A minibinder against (4S)-4-hydroxy-5-phosphonooxypentane-2,3-dione isomerase

The helical site on (4S)-4-hydroxy-5-phosphonooxypentane-2,3-dione isomerase posed a problem of mixed chemistry. Alanine, phenylalanine and methionine lay among glutamines and charged residues, so a binder had to cover nonpolar surface while leaving the neighbouring polar groups with either water or a partner. All structures and binding outcomes described here were computed, not measured.

Target sequence: MNIVHVHVHVKPEFVEAFKQATIQNASNSVKEPGIARFDVIQQADDPTRFILVEVYKSAEAVAAHKETAHYAKWRDTATGMMAEPRQRVEYANIFPEDAGW

Starting minibinder, 79 residues: QFTFDPEELALFRRAFRRTDRSRRDRRRAAADIERFARYLLSRPEPLSDDVILARLQPLAVAAGERDPERVLRRARRRQ

Folding the sequences together gives this model.
């Protein structure tokens, strides 16, 4: 799997708007055949901080996601809500193996 | 607290979903955004224009509106 964590720090006034924009992207992204998982999680003790946990079946699936209309809407809407540039970190799964995602 | 009240949340969610790019949805999106703006203006505890504009900005961006101030001015004329 190609796993991506996107760390987002949101300006306080945009926290609720960010949640709604990101839910719309995530709910459409889980329908993509190349995506196994697309989670949106909020830090328990700081409501301005989020992680998108994105699990792609291949590098081609990552590229395909970035071509979708729901990604473009999220990118165009959410960028202005961020207090600083988002940080994207890539991972490979050690456990579970690919079949367990 | 940075969360919307339940009615704000409902109006925001409806308006944001309607910003998808169909011709019918664009007109309905504009109406829903104005309804959200009118709700913010009608709150018993007044919100500053800066707060209202910040809450409108994500909807304006999603709808392709270049100017959330125009949305606010229209909502005020209908108050």
């Amino acid at each position: 799997m190609n796993i991506v964590h996107v760390h987002v720090h949101v300006k306080p006034e945009f926290v609720e708007a960010f949640k709604q924009a990101t839910i719309q992207n995530a709910s459409n992204s889980v329908k993509e055949p190349g995506i196994a998982r697309f989670d949106v999680i909020q830090q328990a003790d700081d409501p301005t901080r989020f992680i998108l946990v994105e699990v792609y079946k291949s590098a081609e699936a990552v590229a395909a996601h970035k071509e979708t209309a729901h990604y473009a809407k999220w990118r165009d809407t959410a960028t202005g809500m961020m207090a600083e540039p988002r940080q994207r970190v890539e991972y490979a799964n050690i456990f579970p193996e690919d079949a367990g995602w | 607290q940075f969360t919307f009240d339940p009615e704000e949340l409902a109006l925001f969610r409806r308006a944001f979903r309607r910003t998808d790019r169909s011709r019918r949805d664009r007109r309905r999106a504009a109406a829903d955004i104005e309804r959200f703006a009118r709700y913010l203006l009608s709150r018993p505890e007044p919100l500053s224009d800066d707060v209202i504009l910040a809450r409108l900005q994500p909807l304006a961006v999603a709808a392709g509106e270049r100017d959330p101030e125009r949305v606010l001015r229209r909502a005020r004329r209908r108050q």

The binder's first helix supplied most of the starting interface, from Leu9 to Asp20. In the loop before it, Phe2 and Phe4 met target Pro12 and Glu16 respectively, while Gln57 and Pro58 of the third helix lay against target Phe14. Each variant carried substitutions in the binder and was built on the best design so far, the template.

Taken on its own, Phe12→Trp was predicted to disfavor binding. Phe12, in the first helix, had rested against target Ala17 and Gln20, and with the larger indole the binder could not be placed reliably. The extra bulk may have been hard to accommodate in these surroundings.

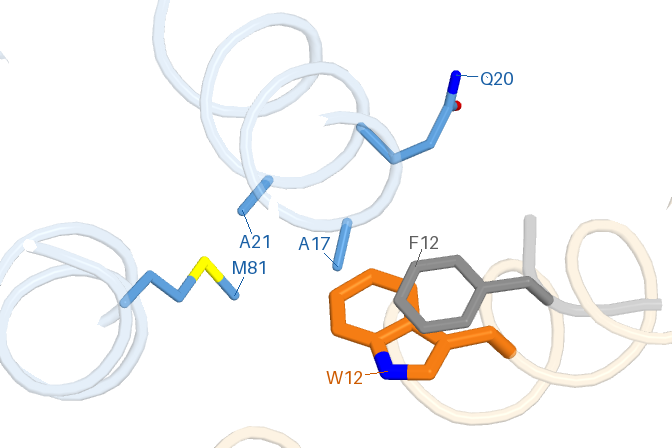
Phe12→Trp, with the old side chain in gray, the new one in orange, and target Ala17, Gln20, Ala21 and Met81 in blue. These views use one predicted model apiece and draw its polar contacts as dashes; the discussion ignores those that don't recur across predictions.

For Phe2→Leu + Asp20→Thr + Ala54→Trp, the computed verdict was strongly destabilizing for binding. Phe2 had covered target Pro12, Asp20 had formed a salt bridge with target Lys73, and Ala54, in the third helix, had grazed target Glu13 and Phe14. No dependable binding geometry emerged. Losing the charge pair or adding a bulky ring could each have been costly, but the effects could not be separated.

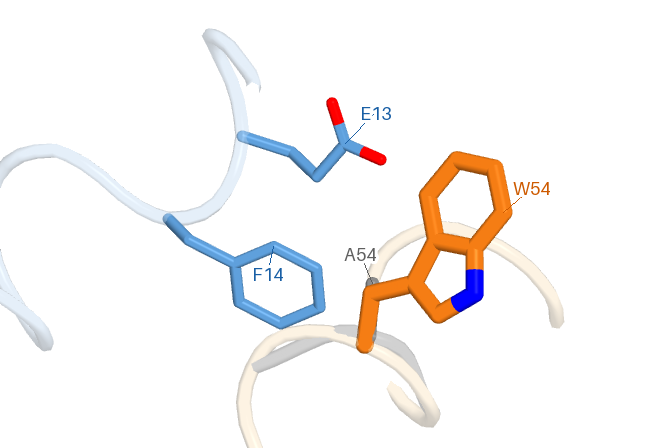
Ala54→Trp beside target Glu13 and Phe14, with the variant superimposed on the template's pose.

Leu9→Phe against the template gave a large predicted advantage to the template. Leu9, in the first helix, had lain along target Glu16 and Gln20, whereas the variant's position on the target was uncertain. A rigid, flat ring probably fitted those side chains less well than leucine did.

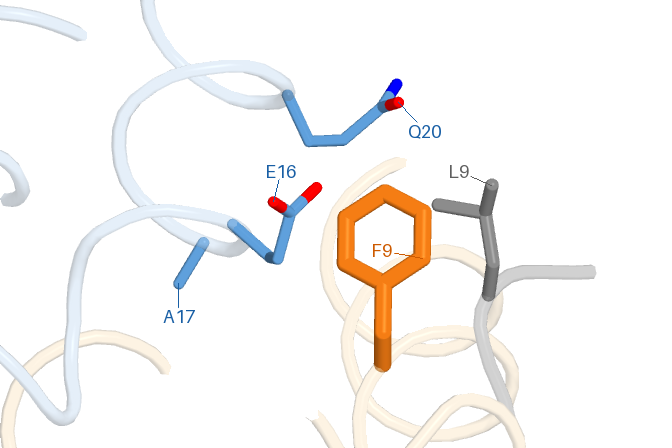
Leu9→Phe with target Glu16, Ala17 and Gln20.

The Gln57→Ile variant was a keeper, predicted to bind better, and it became the template. Gln57 had leaned on target Phe14 from the third helix. A hydrocarbon side chain would ordinarily suit an aromatic neighbour, but Ile57 made no persistent contact with the target in this model, so the contacts did not explain the gain.

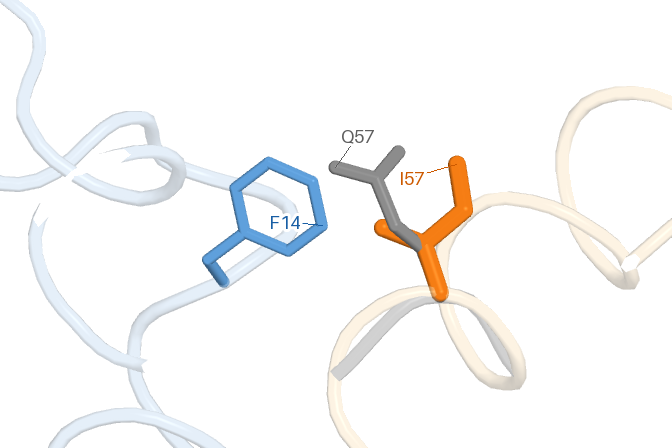
Gln57→Ile with target Phe14.

With Phe12→Trp on this new template, predicted recognition of the target was about the same. Tryptophan met target Ala17 and Gln20 as phenylalanine had, while binder Arg13 lost its packing against target Gln20. The larger ring seemed tolerated without adding anything, and Phe12 stayed.

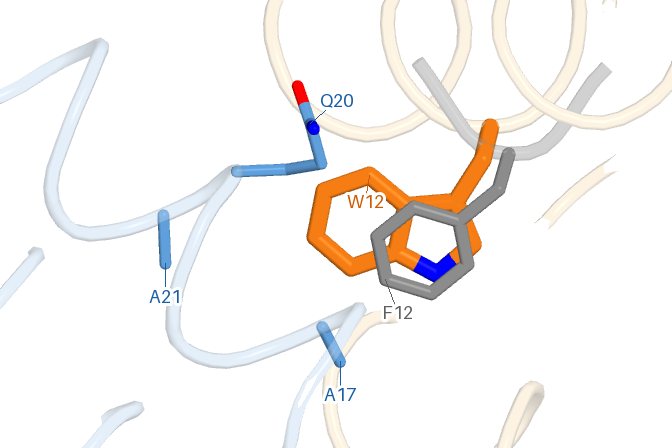
Phe12→Trp with target Ala17, Gln20 and Ala21.

By itself, Phe16→Tyr appeared to favor binding in the prediction, and it was carried forward. Either ring, projecting from the first helix, sat among target Ala21, Gln24, Lys73 and Thr77, with a backbone hydrogen bond to that lysine. Tyrosine preserved the aromatic packing, and its hydroxyl may have suited the partly polar surroundings, although no new contact appeared to confirm this.

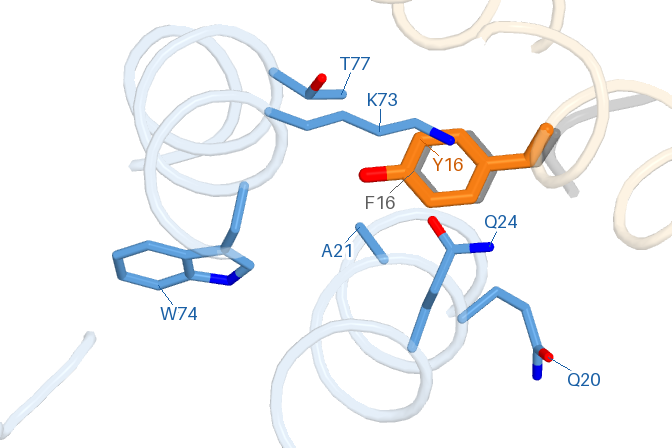
Phe16→Tyr among target Gln20, Ala21, Gln24, Lys73, Trp74 and Thr77.

The modelled verdict on Leu9→Tyr was a large destabilization of binding. In this template Leu9 lay against target Gln20, and tyrosine left the complex poorly defined. Together with the phenylalanine result, this suggested that an aromatic ring fitted badly here, with or without a hydroxyl.

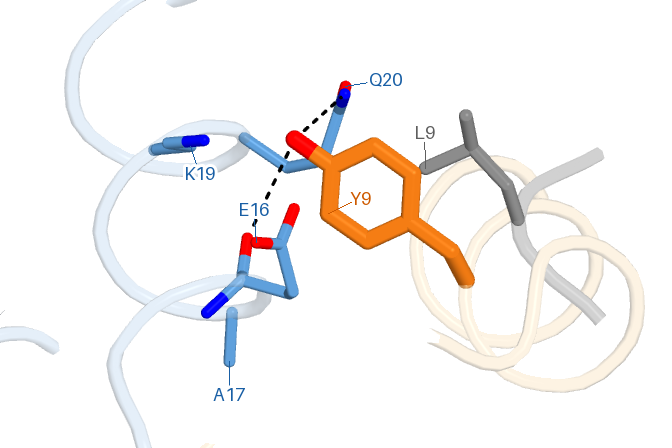
Leu9→Tyr with target Glu16, Ala17, Lys19 and Gln20.

When Leu9→Ala was set against the template, predicted binding favored the template by a wide margin. Alanine gave up leucine's packing against target Gln20 and found no lasting contact of its own. In this background, shortening the side chain probably removed useful surface that nothing else replaced.

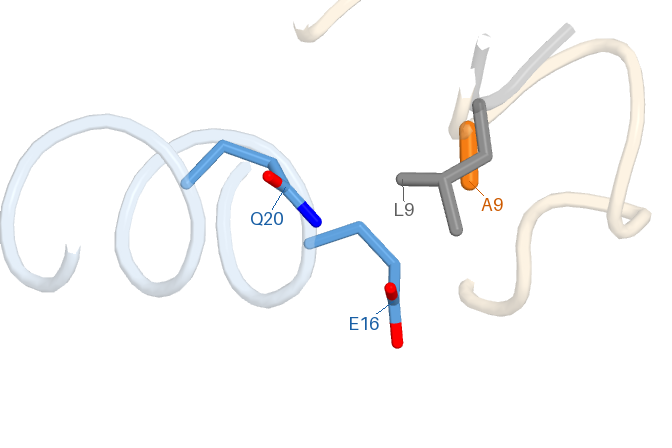
Leu9→Ala with target Glu16 and Gln20.

The Phe12→Trp variant, now made alongside binder Tyr16 and Ile57, was predicted to bind worse and was dropped. The indole still lay against target Ala17 and Gln20, just as the phenyl ring had, so the contacts offered no explanation. The same substitution had been neutral before Tyr16 arrived one helical turn away, which suggested that position 12 was sensitive to its neighbours.

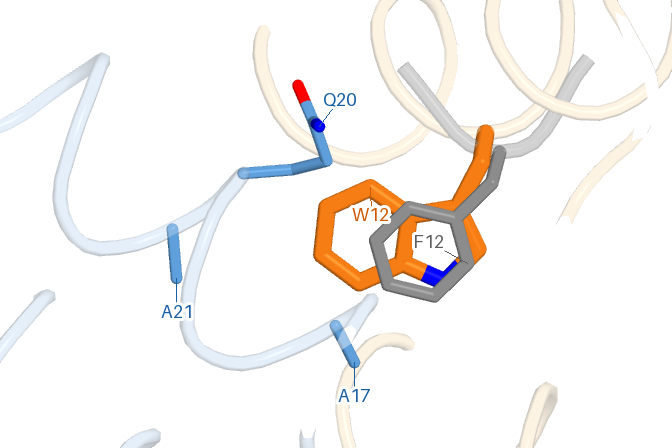
Phe12→Trp beside target Ala17, Gln20 and Ala21.

In the Thr19→Gln + Asp20→Tyr + Pro58→Ile variant, computed recognition of the target was far poorer. Binder Thr19 and Asp20 had held target Lys73 through a hydrogen bond and a salt bridge, while Pro58 had nestled among target Phe14, Ala17 and Met81. The variant had no trustworthy placement. A polar anchor and a compact nonpolar contact had been altered together, and either could have accounted for the loss.

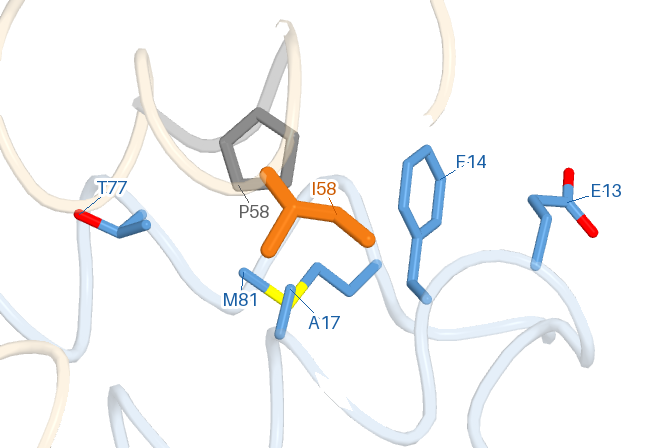
Pro58→Ile with target Glu13, Phe14, Ala17, Thr77 and Met81, the variant overlaid on the template's pose.

Taken alone, Tyr16→Ile was predicted to disfavor binding strongly. The tyrosine had spanned from target Ala21 and Gln24 across to target Lys73 and Thr77, and isoleucine yielded no convincing complex. Hydrophobicity alone seemed insufficient, perhaps because a short, β-branched side chain could not match the ring's reach and flat face.

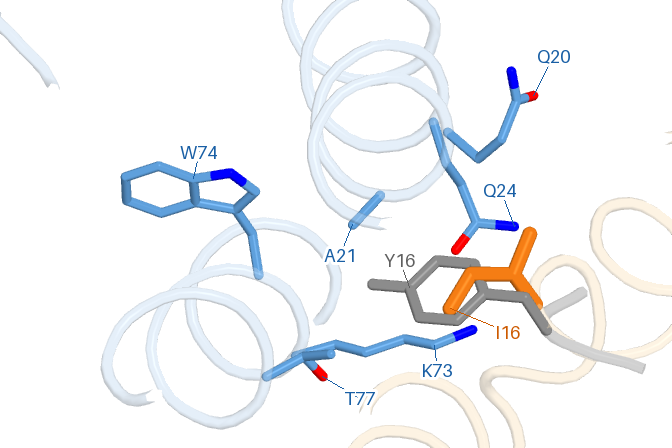
Tyr16→Ile superimposed on the template's pose, with target residues including Ala21, Gln24, Lys73 and Thr77.

For Phe12→Thr + Tyr16→Thr + Ala62→His, the prediction was a severe loss of binding. The first helix lost the rings that had covered target Ala17, Ala21 and their neighbours, while histidine replaced an alanine that had only brushed target Lys73 and Thr77. The binding mode became uncertain. Loss of aromatic packing was a plausible cause, though threonine's modest helix propensity or the added histidine could have contributed.

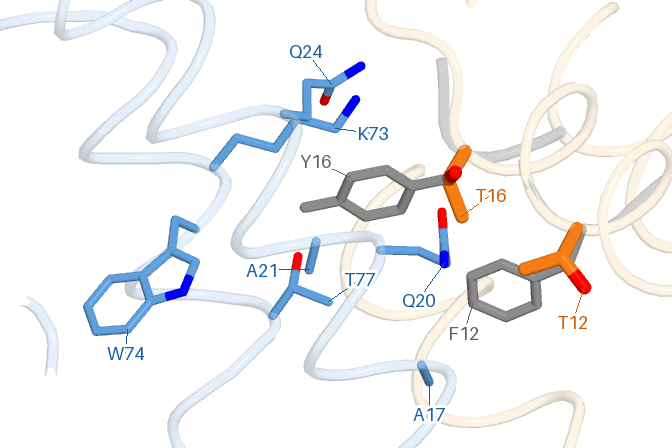
Phe12→Thr + Tyr16→Thr overlaid on the template's pose, with target residues including Ala17, Gln20, Ala21, Gln24 and Lys73.

Tyr16→His versus the template left the template far ahead in predicted binding. Histidine kept a flat ring where tyrosine had met target Ala21, Gln24, Lys73 and Thr77, yet the binder found no well-defined seat. Its smaller, more polar imidazole probably could not supply the nonpolar surface of phenylalanine or tyrosine.

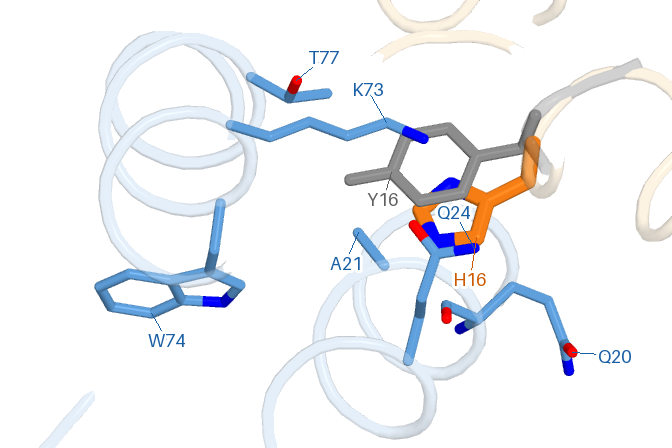
Tyr16→His laid over the template's pose, with target residues including Ala21, Gln24, Lys73 and Thr77.

The Leu9→Arg + Thr19→Glu + Pro58→Phe variant was one to drop, expected to bind far worse. Charges replaced the leucine lying against target Gln20 and the threonine bonded to target Lys73, and a large ring replaced the proline beside target Phe14, Ala17 and Met81. Glutamate could in principle have paired with the lysine, but there was no reliable structure to show it. Crowding at position 58 was one of several possible causes.

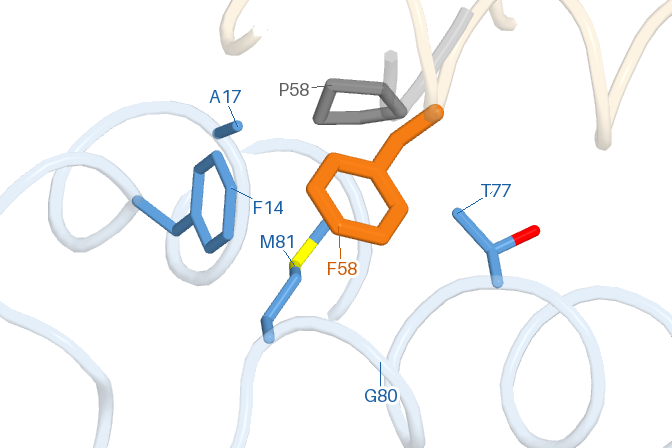
Pro58→Phe with target Phe14, Ala17, Thr77, Gly80 and Met81.

In the Phe4→Arg variant, modelled recognition of the target was much poorer. Phe4 had reached from the loop to lie against target Glu16. Despite its complementary charge, arginine formed no stable contact, and new packing between binder Thr3 and that glutamate did not compensate. The glutamate may have mattered more here as a packing surface than as a charge.

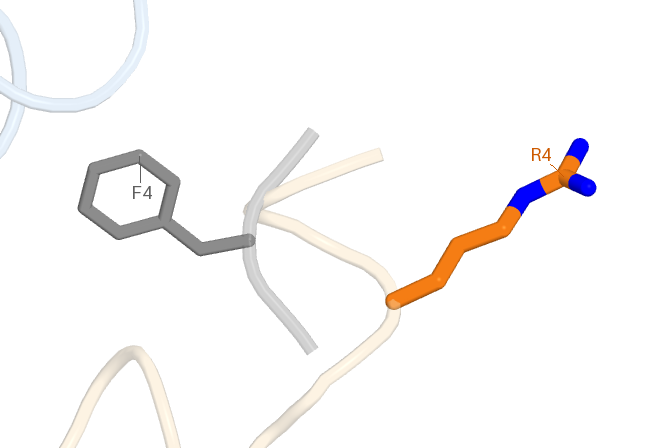
Phe4→Arg, with the old binder superimposed on the new pose and no target residue near enough to be drawn.

Taken together, Leu9→Ala + Phe12→Trp + Arg55→Ala were predicted to favor binding, and all three entered the template. Ala9 only skimmed target Gln20, but Trp12 now reached target Ala21 as well as Ala17 and Gln20. The loop also engaged more fully: binder Thr3 met target Glu16, and Phe4 gained a backbone hydrogen bond to that glutamate and packing against target Gln20. Position 55, in the third helix, had no sustained target contact before or after.

Both Leu9→Ala and Phe12→Trp had been unfavorable singly on the same template. The smaller residue at position 9 may have made room for the indole and the loop, which in turn replaced the lost leucine surface. However, Arg55→Ala was never tested alone, so the gain could be credited only to the combination.

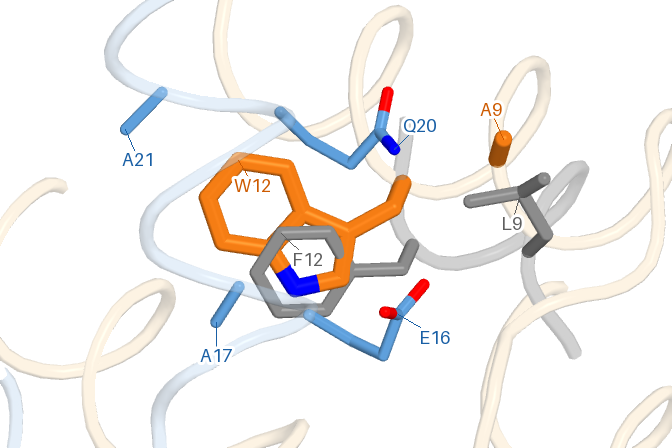
Leu9→Ala + Phe12→Trp with target Glu16, Ala17, Gln20 and Ala21.

The computed verdict on Arg13→Met was sharply destabilizing for binding. From the first helix, Arg13 had hydrogen-bonded to target Gln20 and stretched along target Gln20, Ile23 and Gln24. With methionine, the binder's placement became doubtful. Methionine retained a long, flexible chain but could not donate a side-chain hydrogen bond, which pointed to a role for the guanidinium group.

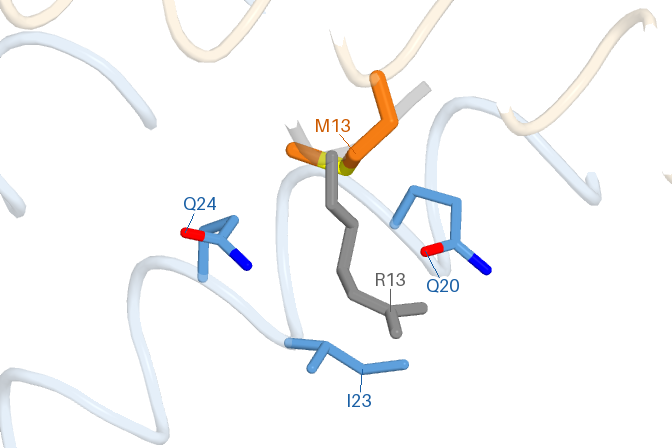
Arg13→Met with target Gln20, Ile23 and Gln24.

Comparing Phe4→Tyr + Arg17→Glu + Val61→Met with the template gave the template a large advantage in predicted binding. Phe4 had engaged target Glu16 and Gln20, Arg17 in the first helix had hydrogen-bonded to target Gln24, and Val61 in the third had made glancing contact with target Asp76 and Thr77. No clear arrangement of the complex emerged. The charge reversal removed a hydrogen-bond donor, but its effect could not be distinguished from those of the other substitutions.

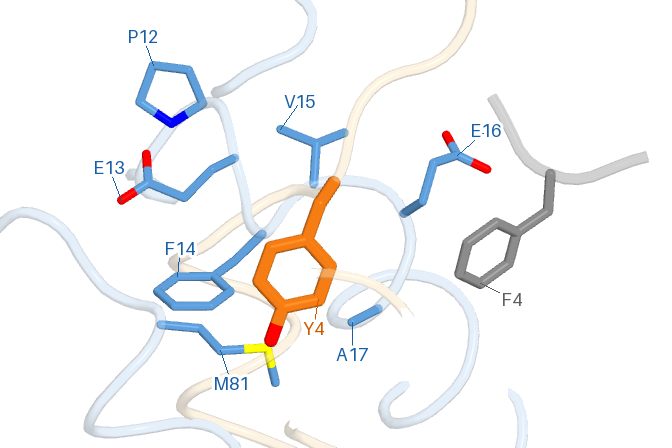
Phe4→Tyr overlaid on the template's pose, with target Pro12 through Ala17 and Met81.

The best design overall carried Leu9→Ala + Phe12→Trp + Phe16→Tyr + Arg55→Ala + Gln57→Ile. It was predicted to bind far better than the starting design, and its interface was modelled with confidence.

Final sequence: QFTFDPEEAALWRRAYRRTDRSRRDRRRAAADIERFARYLLSRPEPLSDDVILAALIPLAVAAGERDPERVLRRARRRQ

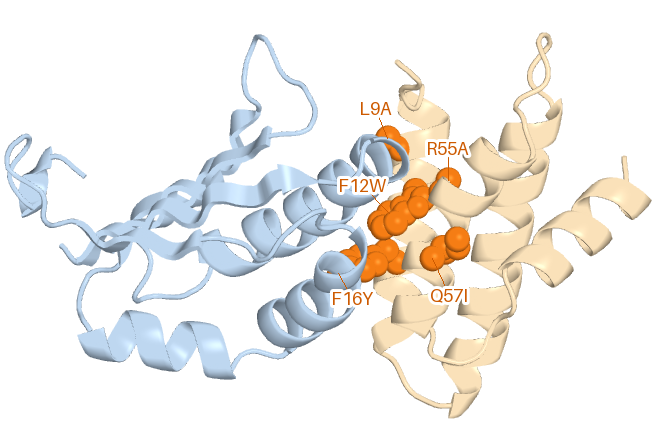
The whole final complex, with the target in pale blue, the binder in pale orange and the side chains that differ from the start as orange spheres.

For this target, the predictions favored a helix that laid aromatic rings over target Ala17 and Ala21 and offered polar partners around them. Binder position 16 did best with tyrosine, followed by phenylalanine, while isoleucine and histidine fared far worse. Tryptophan at 12 was favored only together with alanines at 9 and 55; otherwise Leu9 with Phe12 was the safer pairing. On the polar flanks, binder Arg13 and Arg17 hydrogen-bonded to target Gln20 and Gln24, and binder Thr19 and Asp20 held target Lys73, although only Arg13 was probed alone.

Beyond that helix, the favored design kept binder Phe4 against target Glu16 and Gln20, with Thr3 alongside. It gathered nonpolar Ala54, Ile57 and Pro58 around target Phe14, the proline also reaching target Ala17 and Met81. The predictions argued against phenylalanine or tyrosine at binder position 9, arginine at 4, methionine at 13 and smaller side chains at 16. Less conclusively, because those substitutions came in groups, they also argued against adding bulk at 54 or 58 and disturbing the polar partners of target Gln24 and Lys73.